Biochemist: The target is a DUF6911 family protein from Gammaproteobacteria.

Target sequence: MSNSEVCEKAVFELCALDDLSCPPAEVTDNPVWPRVSESLERIYEVGGFVELRVSGGSQGFVKRLYMKAIPGKYRLVILTRSSDPKAELQEWWESGSSKFRGVISIGDDEWDARTVCSDLSVAKVIFKEFFDSGDLSSGLRQMRSQWDPKP

Starting minibinder: MDEIDEVVDYLLSDLSDEDKEFVKRIVRFLFKHPAAFFYFIEIIEDVDDDDDEDLRLIKTAFKLYRKLKLLRFLRR

Predicted structure:
Amino acid sequence: MSNSEVCEKAVFELCALDDLSCPPAEVTDNPVWPRVSESLERIYEVGGFVELRVSGGSQGFVKRLYMKAIPGKYRLVILTRSSDPKAELQEWWESGSSKFRGVISIGDDEWDARTVCSDLSVAKVIFKEFFDSGDLSSGLRQMRSQWDPKP
Amino acid sequence: MDEIDEVVDYLLSDLSDEDKEFVKRIVRFLFKHPAAFFYFIEIIEDVDDDDDEDLRLIKTAFKLYRKLKLLRFLRR
Repeated sequence: MSNSEVCEKAVFELCALDDLSCPPAEVTDNPVWPRVSESLERIYEVGGFVELRVSGGSQGFVKRLYMKAIPGKYRLVILTRSSDPKAELQEWWESGSSKFRGVISIGDDEWDARTVCSDLSVAKVIFKEFFDSGDLSSGLRQMRSQWDPKP
Repeated sequence: MDEIDEVVDYLLSDLSDEDKEFVKRIVRFLFKHPAAFFYFIEIIEDVDDDDDEDLRLIKTAFKLYRKLKLLRFLRR
């Protein structure tokens, strides 16, 4: 029989599609970290999306972590189990207090430049935390609800 | 019934039917004219709405528009 420690870990599904490929997205059940990391790198360079979602095992506050990118730029979005439906869907914002400086187009929509990141290591740290723990704590502090987008 | 109707009815259930329809109309306008969102968002977020119910509803509609964009973003 399996180790009880294994039964307590989150089980993930990795879903990815780069902008050069046709649907359906590539789905990997129970991925290993190198596969997640490679997907992030590819999508960061080419454009497309990567989603890591809890599909079984231990359930935390964060259900899904999603990256959508164009070459060299991306946004992160999370879906949570918040009891407040206005806080269920959150998006990454750059650290600190910053002024509006315009928009960046990603996914045929325009987004506040303060919610767009160009440093892949930020996404990797957040995805790694989610992958390792099944949830976010440090990464969650970088997320904001759509209801209160100003810092 | 479309996604806008569902989200407004769910998230804004405490609003009157009249106020819900006002919000829905603004959200639909923003989907038809997305440039309007960016021309006005900086102003809308900064304007004091303490004594203006219509402005509060407009701010709500702008926030809801962004939420719906994010929902569509997740579904693609």

Structural biologist: All the structures and effects on binding here are computed predictions, not measurements.

Biochemist: How does the first trial, K63A+K69R in binder helix 4, turn out?

Structural biologist: It ranks worse than the start, which remains the template, our best design so far. Binder K63 and K69 originally hydrogen-bond to the target backbone at W147 and E110, respectively. The mutant has no reliable placement, and neither mutation can be blamed separately.

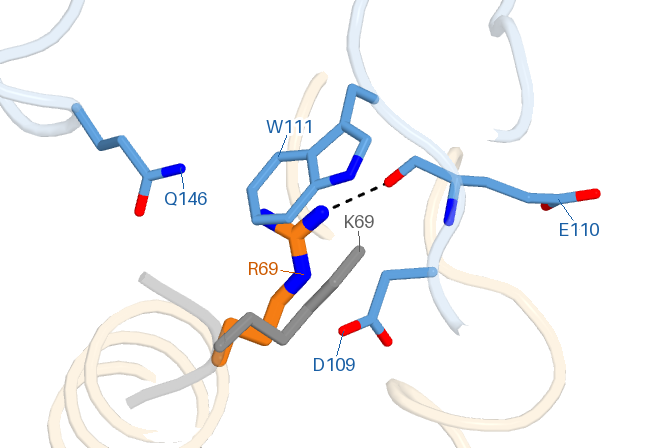
K69R, with the old side chain gray, the new one orange and target D109, E110, W111 and Q146 blue. In every panel, a dashed line is a polar contact in that particular model; the text goes by what most predictions agree on, which may be fewer bonds.

Biochemist: What about K63R?

Structural biologist: It ranks about the same. Arginine, also long and positive, preserves both the packing and the backbone hydrogen bond with target W147, which may explain the tie. The template keeps lysine.

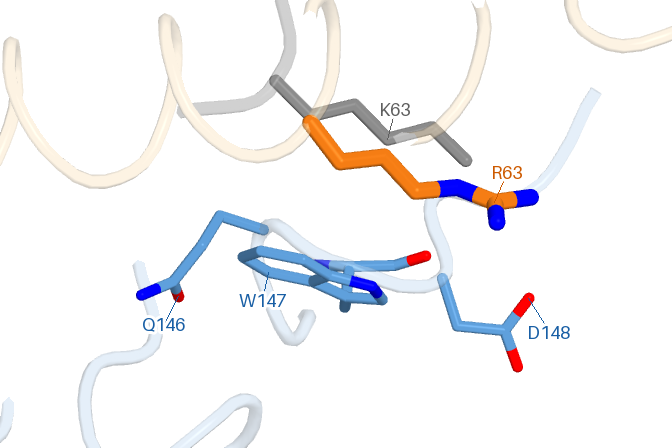
K63R beside target Q146, W147 and D148.

Biochemist: And L64V, next along the helix?

Structural biologist: The ranking is essentially unchanged, so leucine stays. The smaller valine still reaches target W147, suggesting that either hydrophobic side chain can supply this contact.

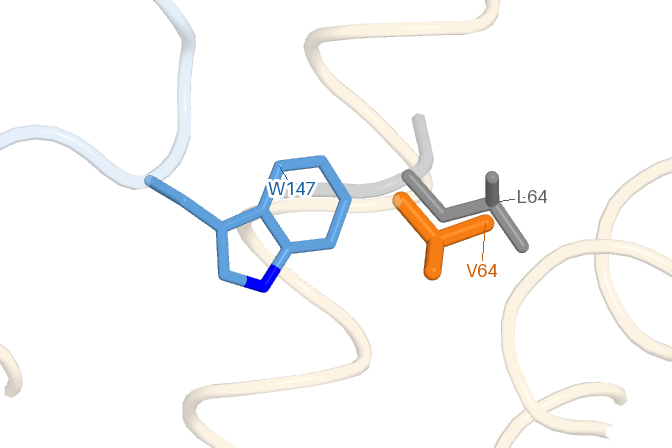
L64V next to target W147.

Biochemist: What does K69Y do?

Structural biologist: It is predicted to impair binding. The binder's lysine lies against target D109 and W111 while bonding to the E110 backbone. A bulky, neutral ring may suit this acidic stretch poorly, though the mutant's pose is too uncertain to tell.

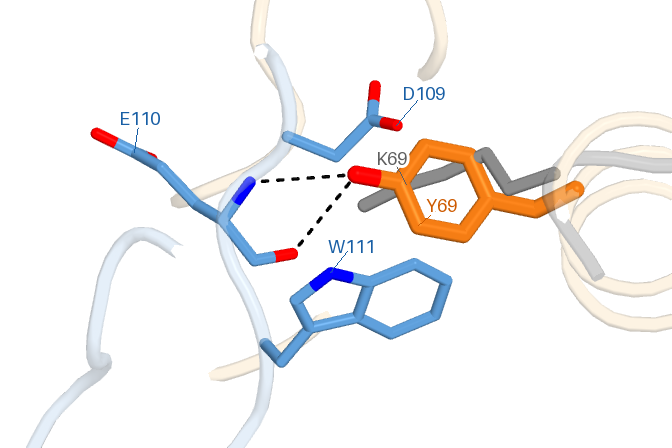
K69Y with target D109, E110 and W111.

Biochemist: Over in helix 1, how does L11F fare?

Structural biologist: It ranks lower. Binder L11 rests on target P85. Phenylalanine might be too large there, but without a dependable model of the complex that is a guess.

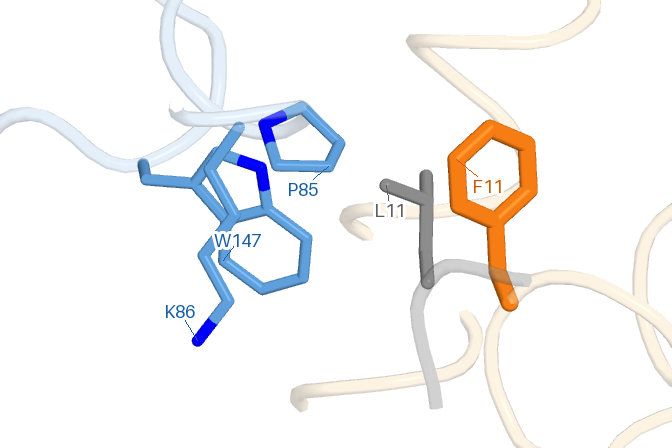
L11F near target P85, K86 and W147.

Biochemist: And E42S+K69I, across helices 3 and 4?

Structural biologist: The pair ranks worse. In the template, binder E42 touches target F100, and K69 donates a hydrogen bond that isoleucine's side chain cannot. That loss could matter, but the new contacts are uncertain and the two effects are entangled.

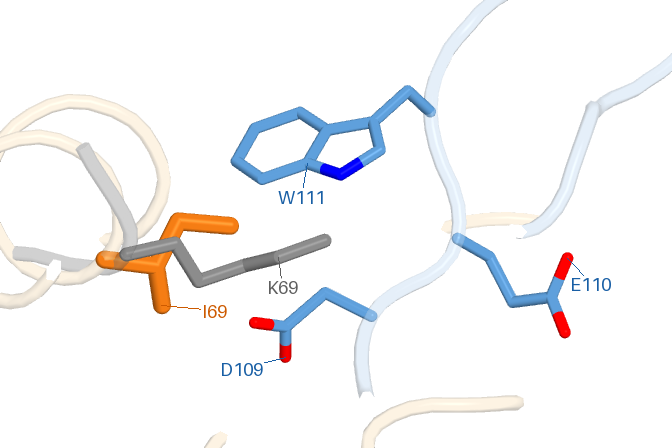
K69I beside target D109, E110 and W111.

Biochemist: What happens with E42L alone?

Structural biologist: It ranks level with the template and is not kept. Leucine still meets target F100, so the negative charge seems dispensable in this setting. Elsewhere, binder F38 loses contact with target W111.

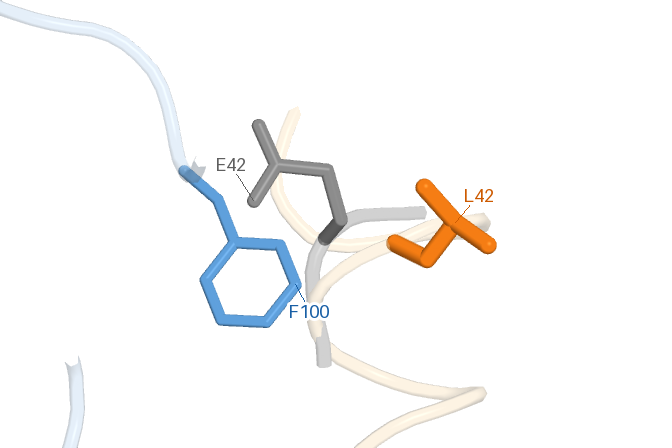
E42L near target F100, with the old binder superimposed on the new pose.

Biochemist: How about K67Y+F73M in helix 4?

Structural biologist: This ranks better and becomes the template. Binder position 67 gives up target Q146, W147 and a hydrogen bond to the P85 backbone, laying its new ring on hydrophobic L89. Flexible M73 retains phenylalanine's packing with target Y66, K68 and W111, but loses V77 and a backbone hydrogen bond to Y66. Binder helix 1 also gains contacts with target K86, E88 and W147. Neither mutation can take sole credit.

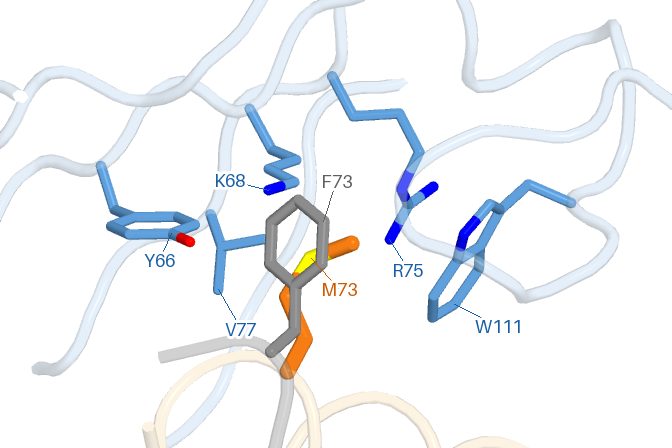
F73M among target Y66, K68, R75, V77 and W111.

Biochemist: What comes of I41Q in helix 3?

Structural biologist: It is predicted to improve binding and is carried forward. Isoleucine leans on target F100, whereas glutamine's amide hydrogen-bonds to target D112. Binder E42 adds a salt bridge to target R114, and M73 recovers the backbone bond to target Y66. This patch appears to reward polar partners.

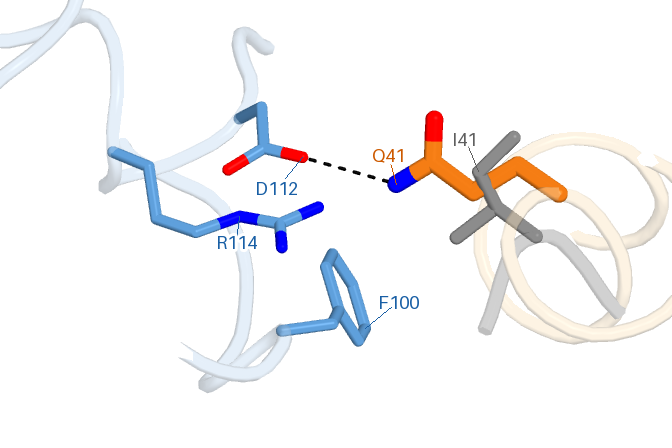
I41Q with target F100, D112 and R114.

Biochemist: And its neighbor, E42D?

Structural biologist: That ranks higher and joins the template. Glutamate reaches target F100, R114 and K150; the shorter aspartate keeps only the R114 salt bridge. Meanwhile, binder K69 gains a salt bridge to target D109, and binder L70 meets target L89. Perhaps the shorter acid lets the rest of the interface settle better.

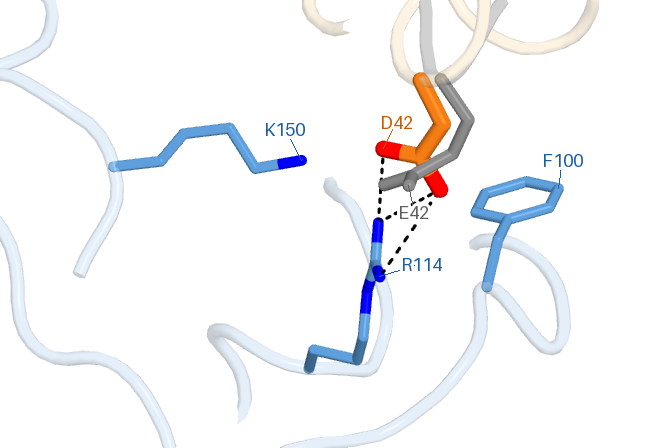
E42D beside target F100, R114 and K150.

Biochemist: Back in helix 1, what does Y10R do?

Structural biologist: The ranking hardly moves, and tyrosine stays. Packing against target P85 gives way to a salt bridge with target E88, apparently an even trade.

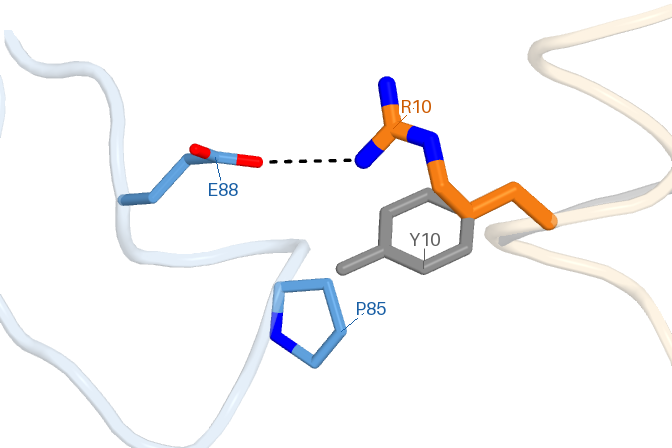
Y10R near target P85 and E88.

Biochemist: How does D42Y+T60I compare?

Structural biologist: It ranks lower. Tyrosine contacts target F100 in place of the R114 salt bridge, and binder Q41 loses its bond to target D112. Position 60, in binder helix 4, only grazes target W147 either way. The lost polar pairs are a plausible cause, although D42Y is not isolated.

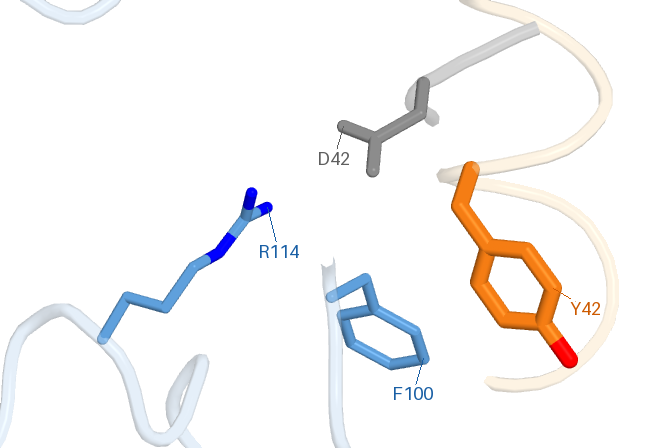
D42Y with target F100 and R114.

Biochemist: What about M73Y?

Structural biologist: It ranks far worse. Tyrosine keeps methionine's packing partners, adds target V77 and hydrogen-bonds to target R75 and W111. However, the backbone bond to target Y66 disappears, as does binder K69's salt bridge. The rigid ring may displace its neighbors, but the contacts do not clearly explain so large a drop.

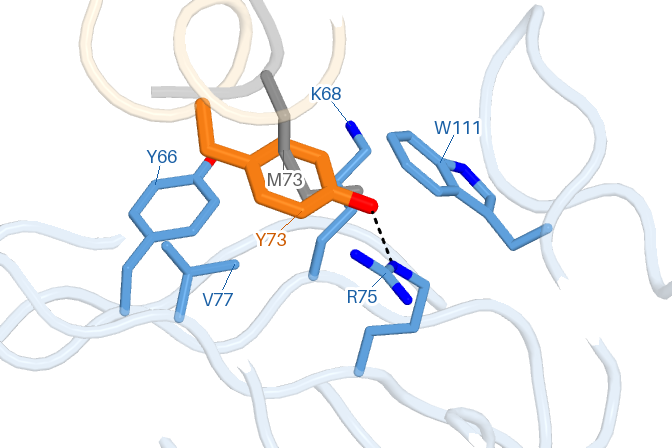
M73Y among target Y66, K68, R75, V77 and W111.

Biochemist: And K69V?

Structural biologist: This mutation is predicted to impair binding severely. Valine still touches target D109 and W111, but cannot form the D109 salt bridge or the bond to the E110 backbone. Binder Q41 also loses its bond to target D112. Packing alone seems insufficient at position 69.

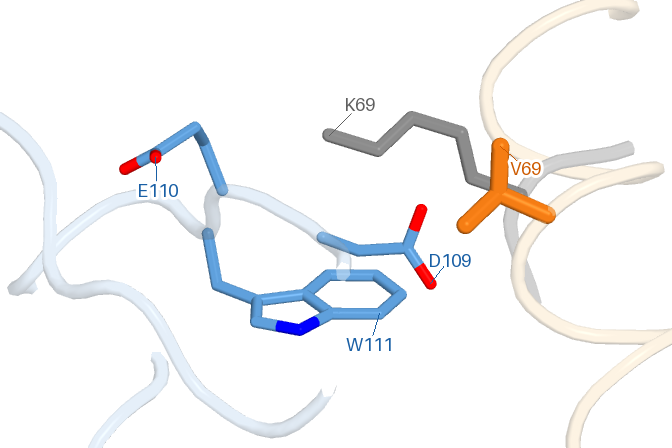
K69V next to target D109, E110 and W111.

Biochemist: What is the result for L70F, also in helix 4?

Structural biologist: It ranks much lower. Leucine sits against target L89, E91 and W111. A larger ring may overcrowd that site, though no trustworthy pose emerges to confirm it.

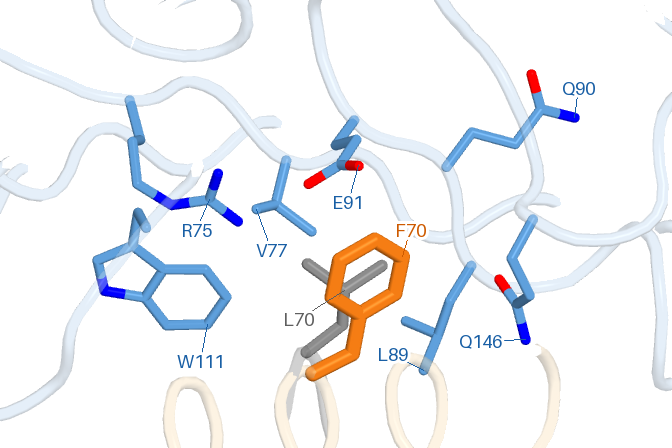
L70F amid target R75, V77, L89, E91 and W111.

Biochemist: How does K63L+Y67H do?

Structural biologist: It ranks about even, leaving the template as it is. Leucine retains the contact with target W147 and adds a backbone hydrogen bond with Q146. Histidine stays on target L89 and hydrogen-bonds to W147. Losing the bridge between binder D42 and target R114 may offset these gains.

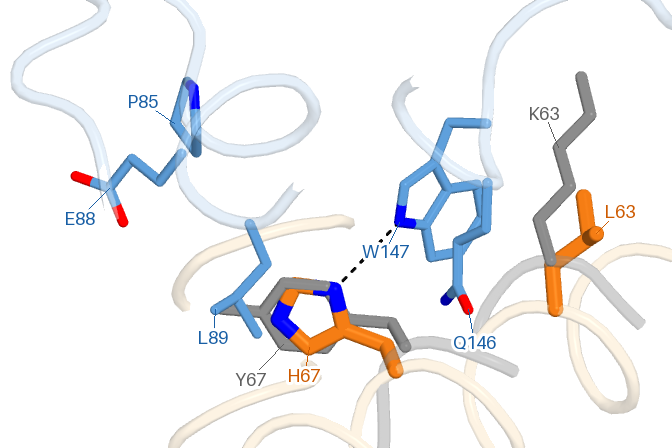
K63L+Y67H with target P85, E88, L89, Q146 and W147.

Biochemist: And L70N?

Structural biologist: It ranks far better and becomes the template. Asparagine, close to leucine in size, keeps the packing with target L89, E91 and W111 while hydrogen-bonding to target R75 and E91. An amide can both accept and donate hydrogen bonds, which probably suits these oppositely charged partners. Binder Y10 also picks up a bond to target E88.

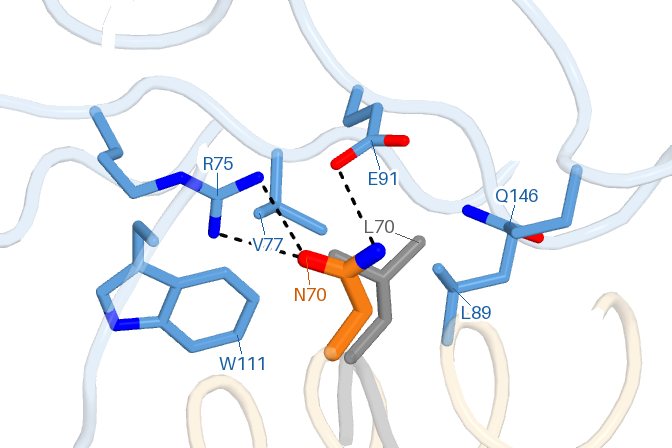
L70N amid target R75, V77, L89, E91 and W111.

Biochemist: Which design is best overall?

Structural biologist: The one carrying I41Q+E42D+K67Y+L70N+F73M. It ranks far higher than the start, and its interface is predicted with confidence.

Final sequence: MDEIDEVVDYLLSDLSDEDKEFVKRIVRFLFKHPAAFFYFQDIIEDVDDDDDEDLRLIKTAFKLYRYLKNLRMLRR

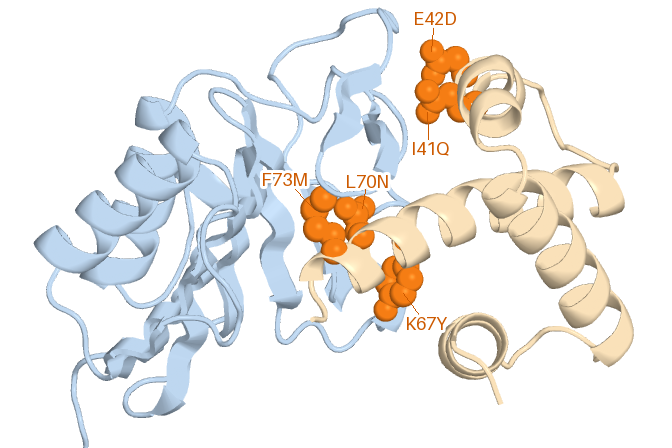
The final complex, with the target pale blue, the binder pale orange and side chains that differ from the start as orange spheres.

Biochemist: So what does this target want from a binder?

Structural biologist: The predictions favor an interface carried by helix 4, with polar groups set among packing contacts. They prefer a compact amide at binder position 70 for target R75 and E91, and lysine at 69 for target D109 and the E110 backbone. Tyrosine at 67, on target L89 and W147, and methionine at 73, on target Y66 and W111, are favored as a pair.

In helix 3, they favor glutamine at 41 for target D112 and a short acid at 42 for target R114. Binder F38 adds packing around target F100, while Y10 and L11 cover target P85. Binder positions 10, 63 and 64 tolerate some variation.

The predictions argue against replacing binder K69, and against phenylalanine at 11 or 70 and tyrosine at 73. Extra contacts alone do not ensure better predicted binding, particularly when existing polar pairs are lost along the way.